# Substitutions in an antibody Fv modelled against a DUF1659 protein

The starting design is an antibody Fv placed against a helix, and the neighbouring strands and loops, of a DUF1659 domain-containing protein from Bacillaceae. All structures and binding effects described here are computed predictions, not experimental measurements.

Target sequence: MNHLTQTRLILTFNAGYDEDGNILFQTRNFRNVKSQSEDAALYQAGMAIASLQQHLVYSVERNNVYELSE

Starting design: VH: QVQLVQSGAEVKKPGSSVKVSCKASGGNIAVFAISWVRQAPGQGLEWMGWIINLLGDRNYAQKFQGRVIITADESSNTAYMELNSLKSEDTAVYYCAKHGPVGFDWSSGKKKKRSEIWGQGTMVTVSS VL: DIVLTQTPLSLPVSLGDQASISCRSSQSLLNSYGTSWLHWYLQKPGQSPKLLIYKASDLESGVPDRFSGSGSGTDFTLKISRVEAEDLGVYFCSQNLGFRQFTFGAGTKLELK

Folding the sequences together gives this model.
């Protein structure tokens, strides 16, 4: 039975463009998220973070880590 | 509709601590960005810090670092601000405020309504 | 540290007047998309602050269109086309370019002559 040991919320922001026109990304990781949180709650919290700063959200991602067992 | 209701006024002696509560209704405080802002009598607004409890993330203004503790309790749907080692210059009205949008309607594609909600304020008086 | 300087500090008016309040930032408030992260609040006597305008020119929901915001970068203006009694109070500008620093101007008191 696999055991969920960690959930991370990953926010990627569009921070503008470089001289060649490529998107500049900035990423912020949240490692203290409750592993049983629903996706909708994580998305809402991520968008709340976005409201505290200047860059537009590019993506909101959930990353789960499972410990494998027999 | 989101509402924030704060605890009542307090009178404190110098050197003591105060803990002000901010109870949310109409939403889950754990997913809110909650700021604490104070206003001394006849003075302007001073940001103290914020919390987003679900993410385990909080920040304090440098002026208050080491004296302020901002927390939230999801089970009671309440945020708290504790200010330690009180001085007379800490006499102020203390506000909690929710930042950010209230939601997005994916079915219609309509823009999110931005709604910033403030508590009614809590007067803290520090005097001997 | 970003300092916001408001002028005037006190603005006496008669009802029906136009009113104009200025906010100057010590640093540019433009983000990488050309949007200025400058906001305006009204605090009526005995009440908590209320957001009126965000991102320099966008009206918050429920705010009458006699209010308008303009400016970019470092210089910003809030205007009221016809002052009503409910508009009296103290107006603050604020900024939040980053996660860790929110600052407010000292305020402009809009009051009857």
């Amino acid at each position: 039975m696999n055991h969920l040991t960690q959930t991370r919320l990953i926010l990627t922001f569009n921070a503008g463009y470089d001289e060649d026109g490529n998107i500049l990304f900035q990423t912020r990781n949240f490692r203290n998220v409750k592993s049983q949180s629903e996706d909708a709650a994580l998305y809402q919290a991520g968008m709340a973070i976005a409201s505290l700063q200047q860059h537009l959200v590019y993506s909101v991602e959930r990353n789960n880590v499972y410990e494998l067992s027999e | 509709q989101v509402q924030l209701v704060q605890s009542g006024a307090e009178v404190k002696k110098p050197g003591s601590s105060v803990k002000v509560s901010c109870k949310a209704s109409g939403g889950n405080i754990a997913v809110f960005a909650i700021s604490w802002v104070r206003q001394a009598p006849g003075q302007g607004l001073e940001w103290m810090g914020w919390i987003i409890n679900l993410l385990g993330d909080r920040n304090y203004a440098q002026k208050f670092q080491g004296r302020v503790i901002i927390t939230a309790d999801e089970s009671s749907n309440t945020a708290y601000m504790e200010l330690n080692s009180l001085k007379s210059e800490d006499t102020a009205v203390y506000y909690c405020a929710k930042h950010g949008p209230v939601g997005f309607d994916w079915s219609s594609g309509k823009k999110k309504k931005r709604s910033e909600i403030w508590g009614q304020g809590t007067m803290v008086t520090v005097s001997s | 540290d970003i300092v916001l300087t408001q002028t005037p500090l006190s603005l006496p008016v008669s009802l029906g007047d136009q009113a104009s309040i200025s906010c100057r930032s010590s640093q540019s408030l433009l983000n990488s998309y050309g949007t200025s992260w400058l906001h305006w609040y009204l605090q009526k006597p005995g009440q908590s602050p209320k957001l009126l305008i965000y991102k320099a020119s966008d009206l918050e929901s429920g705010v009458p269109d006699r209010f308008s915001g303009s400016g970019s970068g470092t210089d910003f203006t809030l205007k009221i086309s016809r002052v009503e009694a409910e508009d009296l109070g103290v107006y603050f500008c604020s900024q939040n370019l980053g996660f860790r620093q929110f600052t407010f101007g000292a305020g402009t008191k809009l009051e009857l002559k």

Numbering is sequential along each chain. Heavy-chain V31, A33 and the CDR-H2 residues W50, I52, L54 and L55 cover the target helix from A41 to L52. Heavy-chain D57 and E74 form salt bridges with target R28 and K34. The light chain reaches the end of the helix, the loop carrying Q53 and Q54, and the strand around N14.

Each trial is compared with the baseline, the best design up to that point.

## Trial 1: heavy-chain K110F

Heavy-chain K110, in CDR-H3, has no stable contact with the target. With phenylalanine there, the design scores level with the baseline. The ring finds no partner either, which probably explains the indifference, and lysine stays.

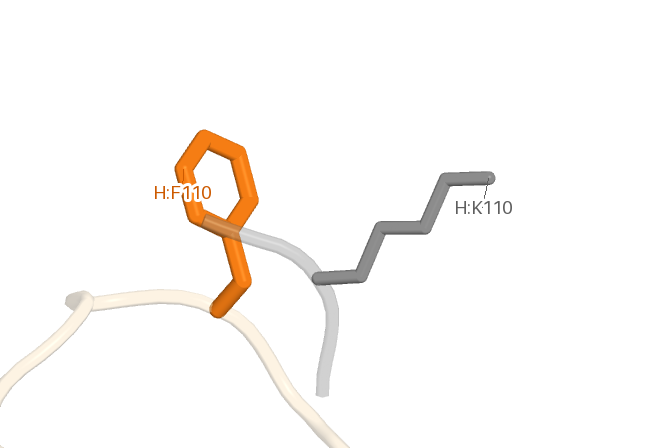
Heavy-chain K110F, with the old binder overlaid on the new pose and no target residue near enough to draw; close-ups show old side chains gray, new ones orange and target residues blue. Each close-up shows one of several predicted models, with close polar atoms joined by dashes; the text follows the consensus of the predictions, so the two can differ.

## Trial 2: heavy-chain I52V

Heavy-chain I52 rests on A48 and I49 of the target helix. Shortening it to valine is favored by the calculation, and this becomes the baseline. Valine touches A45 and I49, while heavy-chain D57 now also reaches I49. Losing a methyl group may let CDR-H2 settle more closely against the helix while keeping a hydrophobic contact.

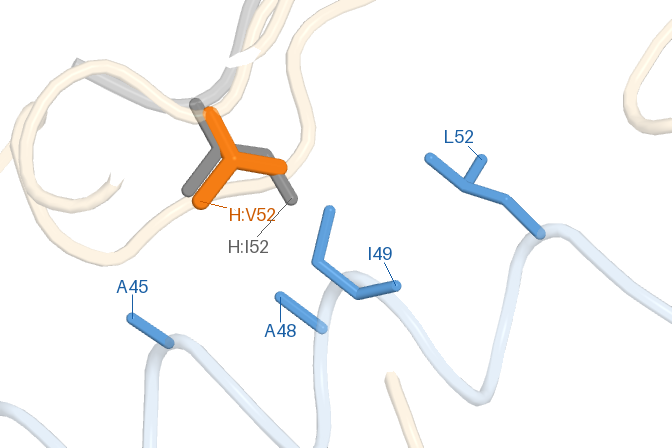
Heavy-chain I52V beside target A45, A48, I49 and L52.

## Trial 3: heavy-chain D57E

Heavy-chain D57 pairs with target R28 and lies against F30 and I49. Glutamate scores above the baseline and is carried forward. Its partners are the same, but light-chain L97 gains a backbone hydrogen bond to Q54 relative to the preceding model, and light-chain F99 gains contacts with R28 and L52. Perhaps the longer side chain maintains the salt bridge while allowing the light chain to sit better.

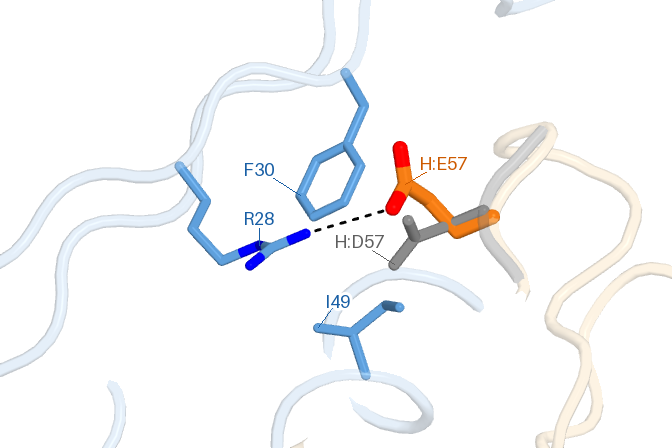
Heavy-chain D57E with target R28, F30 and I49.

## Trial 4: heavy-chain P101V

Heavy-chain P101, in CDR-H3, only grazes target M47 and S51. The calculation is indifferent to valine. It brushes the same residues and A48, apparently too lightly to matter, so proline remains.

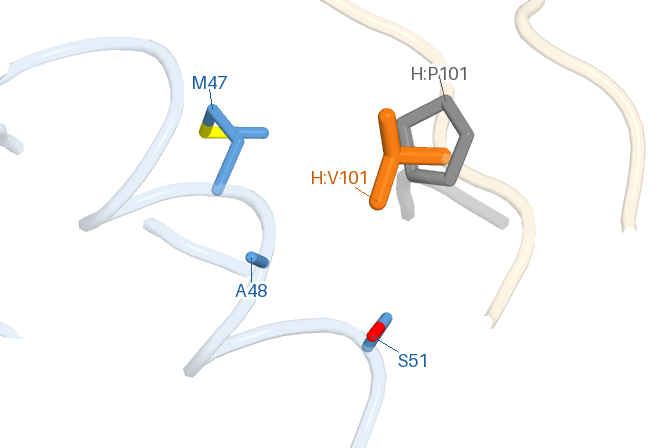
Heavy-chain P101V near target M47, A48 and S51.

## Trial 5: heavy-chain W50K

Heavy-chain W50 covers target I49 and L52. Replacing it with lysine is expected to hurt greatly, and tryptophan is retained. Lysine touches only L52, and the backbone bond between light-chain L97 and Q54 disappears. A thin, charged side chain is probably a poor substitute for a broad ring on this hydrophobic patch.

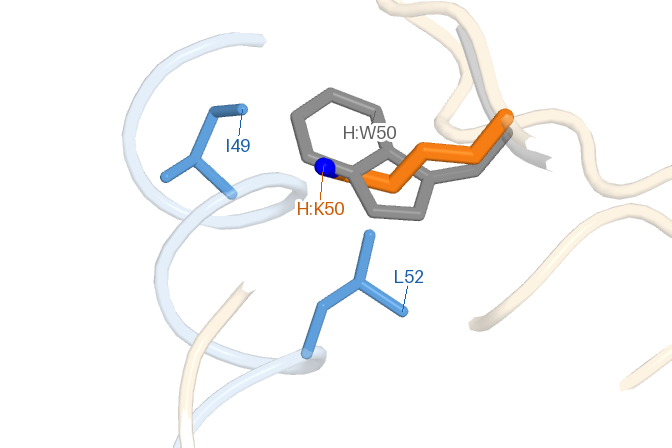
Heavy-chain W50K against target I49 and L52.

## Trial 6: light-chain Y33F

Light-chain Y33, in CDR-L1, hydrogen-bonds to the side chain and backbone of target N14 and leans on N14 and L56. Phenylalanine scores about the same, leaving the baseline unchanged. The hydrogen bonds go, as does the salt bridge from heavy-chain E57 to R28, but the ring adds contacts with G16 and Y17. The extra packing may offset the polar losses.

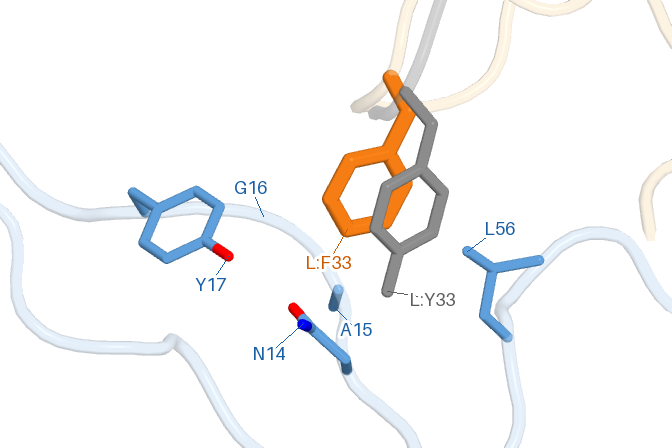
Light-chain Y33F among target N14, A15, G16, Y17 and L56.

## Trial 7: heavy-chain L55V with light-chain N31M, N96Y and F102V

Heavy-chain L55 nestles among target L9, F30, A45 and I49. In the light chain, N31 and N96 hydrogen-bond to the backbones of Q54 and S51 respectively, and F102 touches L52. The combination scores far below the baseline and is dropped.

Heavy-chain V55 trades A45 for V33. Light-chain M31 and Y96 touch Q54 and L52 without the asparagines' hydrogen bonds, and V102 loses steady contact. CDR-L1 also loses its bonds to N14 and G16, although light-chain Y33 and G98 gain bonds to Q54. Lost polar anchors and reduced hydrophobic cover could both contribute, and no single substitution can be blamed.

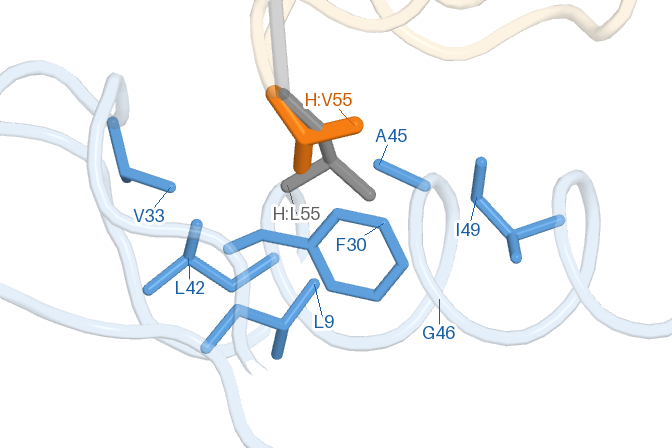
Heavy-chain L55V with target L9, F30, V33, L42, A45, G46 and I49.

## Trial 8: light-chain G98L

Light-chain G98, in CDR-L3, sits at the edge of contact with target L52 and Q53. Leucine is disfavored by the calculation, so glycine stays. The new side chain merely skims L52 and Q54. These contacts do not explain the decline, though the loop may need glycine's backbone freedom.

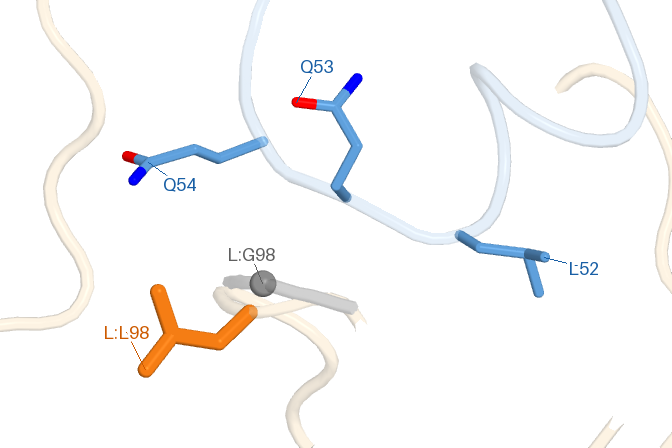
Light-chain G98L near target L52, Q53 and Q54.

## Trial 9: heavy-chain G56P

Heavy-chain G56, in CDR-H2, makes only glancing contact with target N32. The proline variant scores well below the baseline, a large drop, and is discarded. Proline does pack against N32, but heavy-chain L54 and L55 both lose A45, and E57 loses I49. Its constrained backbone probably reshapes the loop, so one local gain costs the neighbours their fit to the helix.

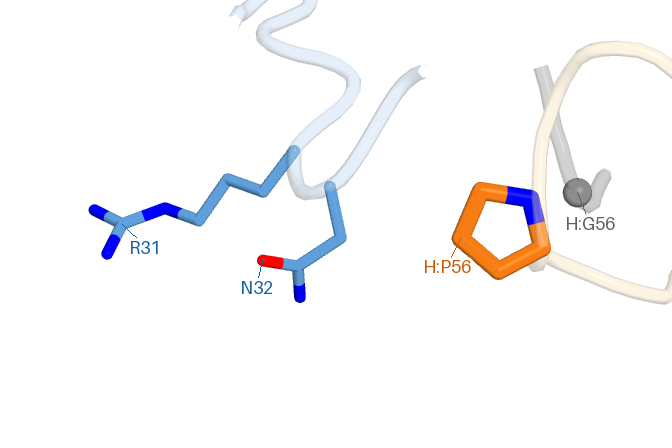
Heavy-chain G56P beside target R31 and N32.

## Trial 10: heavy-chain V31W and A33G with light-chain L30M and F99M

Heavy-chain V31 contacts target A41, Q44 and A45, and heavy-chain A33 contacts A48 and L52. Light-chain L30 grazes Q54, while light-chain F99 spans R28, I49, L52 and Q53. Together these substitutions are strongly disfavored by the calculation, and none is kept.

Heavy-chain W31 misses A45, and G33 scarcely reaches A48. Light-chain M30 has no stable partner, M99 retains only Q53, and L97 loses its backbone bond to Q54. Poorer coverage of the helix is a plausible cause, but the individual effects are not separated.

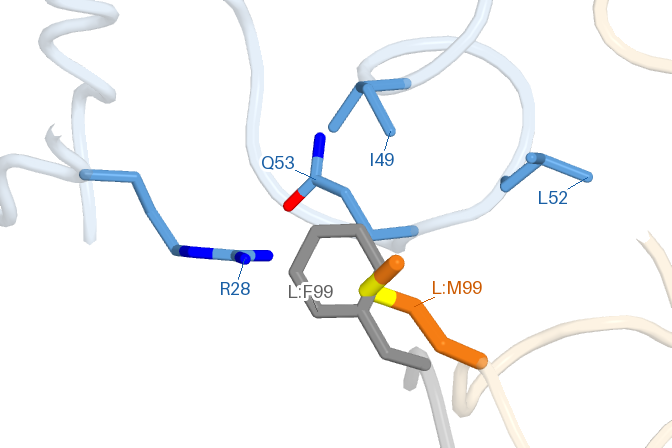
Light-chain F99M in the combined variant, with target R28, I49, L52 and Q53.

## Trial 11: light-chain F99M

Here light-chain F99, whose ring touches target R28, I49, L52 and Q53, changes alone. Methionine is expected neither to help nor to hurt, and phenylalanine stays. The new side chain keeps L52 and Q53, suggesting that a flexible hydrophobe suffices. The large drop in trial 10 therefore probably involves the other substitutions, alone or together with this one.

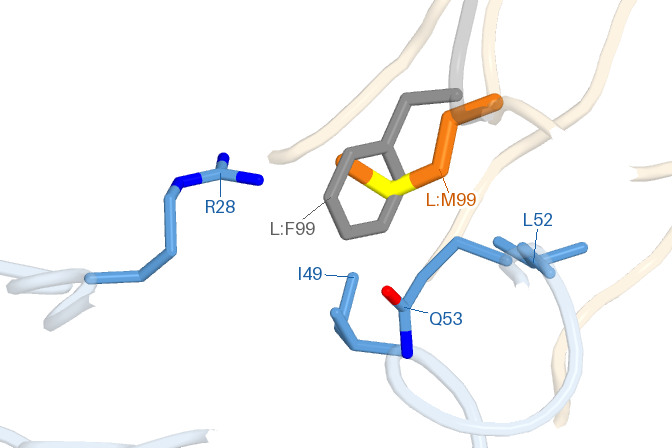
Light-chain F99M alone, with target R28, I49, L52 and Q53.

## Trial 12: heavy-chain L55G, E57K and G100R with light-chain F102L

Heavy-chain L55 lies among target L9, F30, A45 and I49, E57 pairs with R28, and G100 just reaches S51. Light-chain F102 rests on L52. This set scores far below the baseline and is set aside.

The model cannot place the binder reliably, so new contacts cannot be read. Stripping away the leucine side chain and putting a positive charge near R28 are both plausible liabilities, but neither is tested alone.

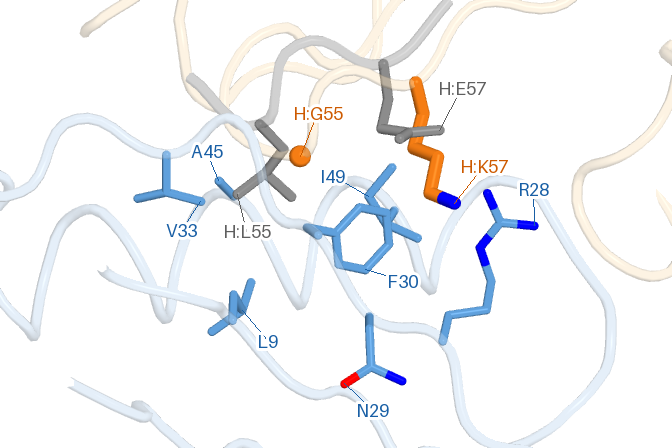
Heavy-chain L55G and E57K overlaid on the earlier design's pose, with target L9, R28, N29, F30, V33, A45 and I49.

## Trial 13: heavy-chain V52S

Heavy-chain V52 touches target A45 and I49. Serine is expected to hurt severely, so valine remains. Only the I49 contact survives, and heavy-chain V31 also loses A45. Taken with trial 2, this suggests a snug nonpolar site, where isoleucine is a little bulky and serine too small or too polar.

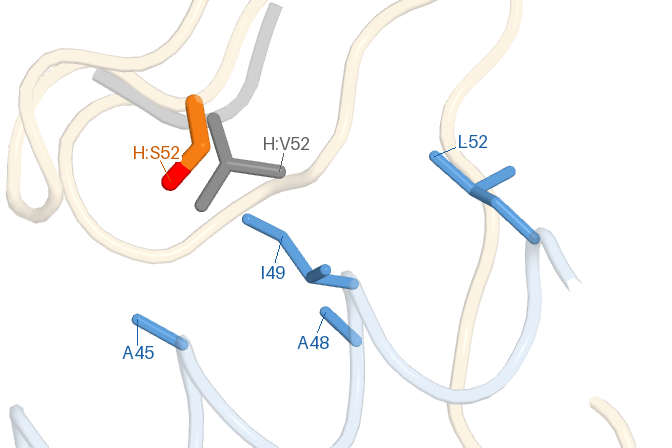
Heavy-chain V52S facing target A45, A48, I49 and L52.

## Trial 14: light-chain L30R

Light-chain L30 has only a marginal contact with target Q54. Arginine scores on a par with the baseline and is not adopted. Its contact with Q54 is equally faint, consistent with a peripheral position that tolerates charge.

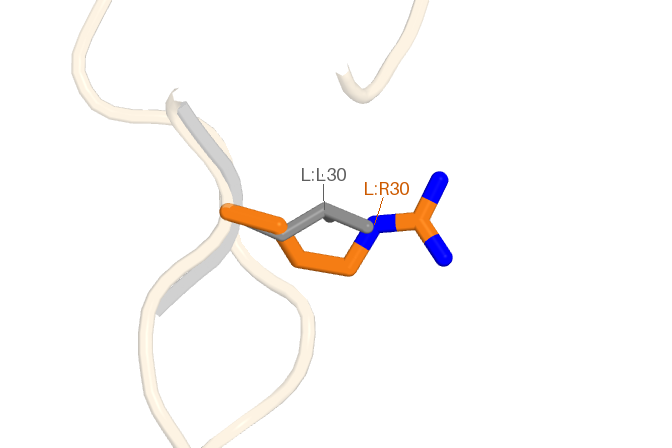
Light-chain L30R, with no target residue close enough to draw.

## Trial 15: heavy-chain P101V and K110F with light-chain Y33F and W37F

Heavy-chain P101 grazes target M47 and S51, while K110 has no steady partner. Light-chain Y33 hydrogen-bonds to N14 and touches L56, and the light-chain framework residue W37 lies against Q54. The combination scores above the baseline, and all four substitutions are carried forward.

Heavy-chain V101 now packs against M47, F104 gains packing and a backbone hydrogen bond with Y43, and F110 still has no stable contact. Light-chain F33 spreads over N14 through Y17 and L56, F37 keeps Q54, and S32 loses its bond to G16. Broader packing may explain the gain. Three of these substitutions are neutral individually, but W37F is never tested alone, so its effect cannot be distinguished from cooperation among them.

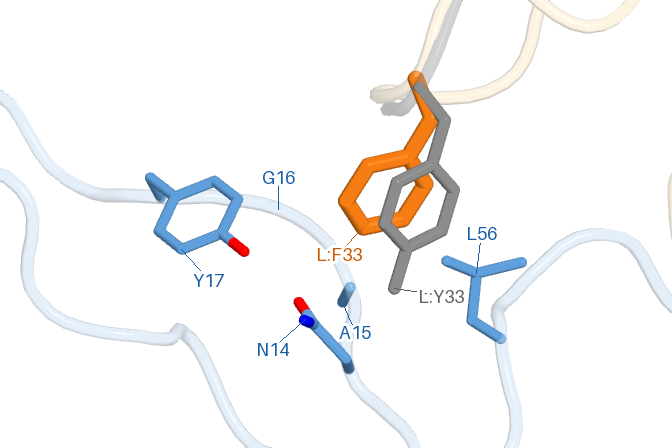
Light-chain Y33F in the combined variant, with target N14, A15, G16, Y17 and L56.

## The final design

The best design overall carries heavy-chain I52V, D57E, P101V and K110F with light-chain Y33F and W37F. It scores far above the start, and its interface is predicted with confidence.

Final design: VH: QVQLVQSGAEVKKPGSSVKVSCKASGGNIAVFAISWVRQAPGQGLEWMGWIVNLLGERNYAQKFQGRVIITADESSNTAYMELNSLKSEDTAVYYCAKHGVVGFDWSSGFKKKRSEIWGQGTMVTVSS VL: DIVLTQTPLSLPVSLGDQASISCRSSQSLLNSFGTSFLHWYLQKPGQSPKLLIYKASDLESGVPDRFSGSGSGTDFTLKISRVEAEDLGVYFCSQNLGFRQFTFGAGTKLELK

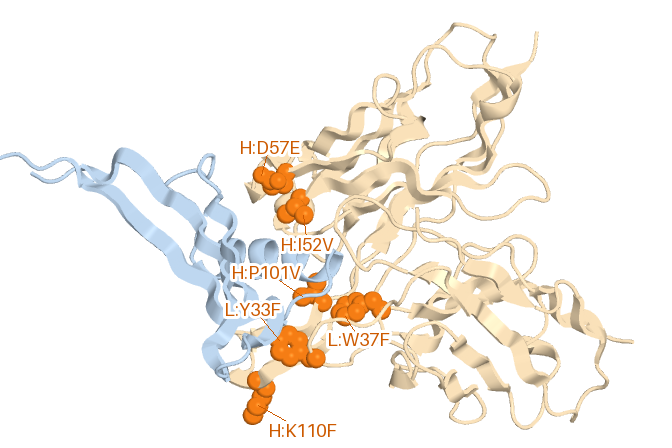
The final complex, with the target pale blue, the binder pale orange and side chains that differ from the start as orange spheres.

## What this target wants

The predictions favor close hydrophobic cover of the target helix, especially A45, A48, I49 and L52. On the heavy chain, that means a broad ring at 50, a compact valine at 52 and glycine at 56, with glutamate at 57 facing R28. Heavy-chain V31, A33, L54 and L55 and light-chain F102 complete this surface, though none is tested alone.

On the light chain, the favored models keep hydrogen bonds from N31, N96 and L97 to the target backbone at S51 and Q54. Either tyrosine or phenylalanine suits position 33, and phenylalanine or methionine suits 99. Light-chain 30 and heavy-chain 110 appear permissive.

The calculation argues against lysine at heavy-chain 50, serine at 52, proline at 56 and leucine at light-chain 98. Above all, it disfavors changes that loosen the fit of CDR-H2 to the helix, even when they add a contact nearby.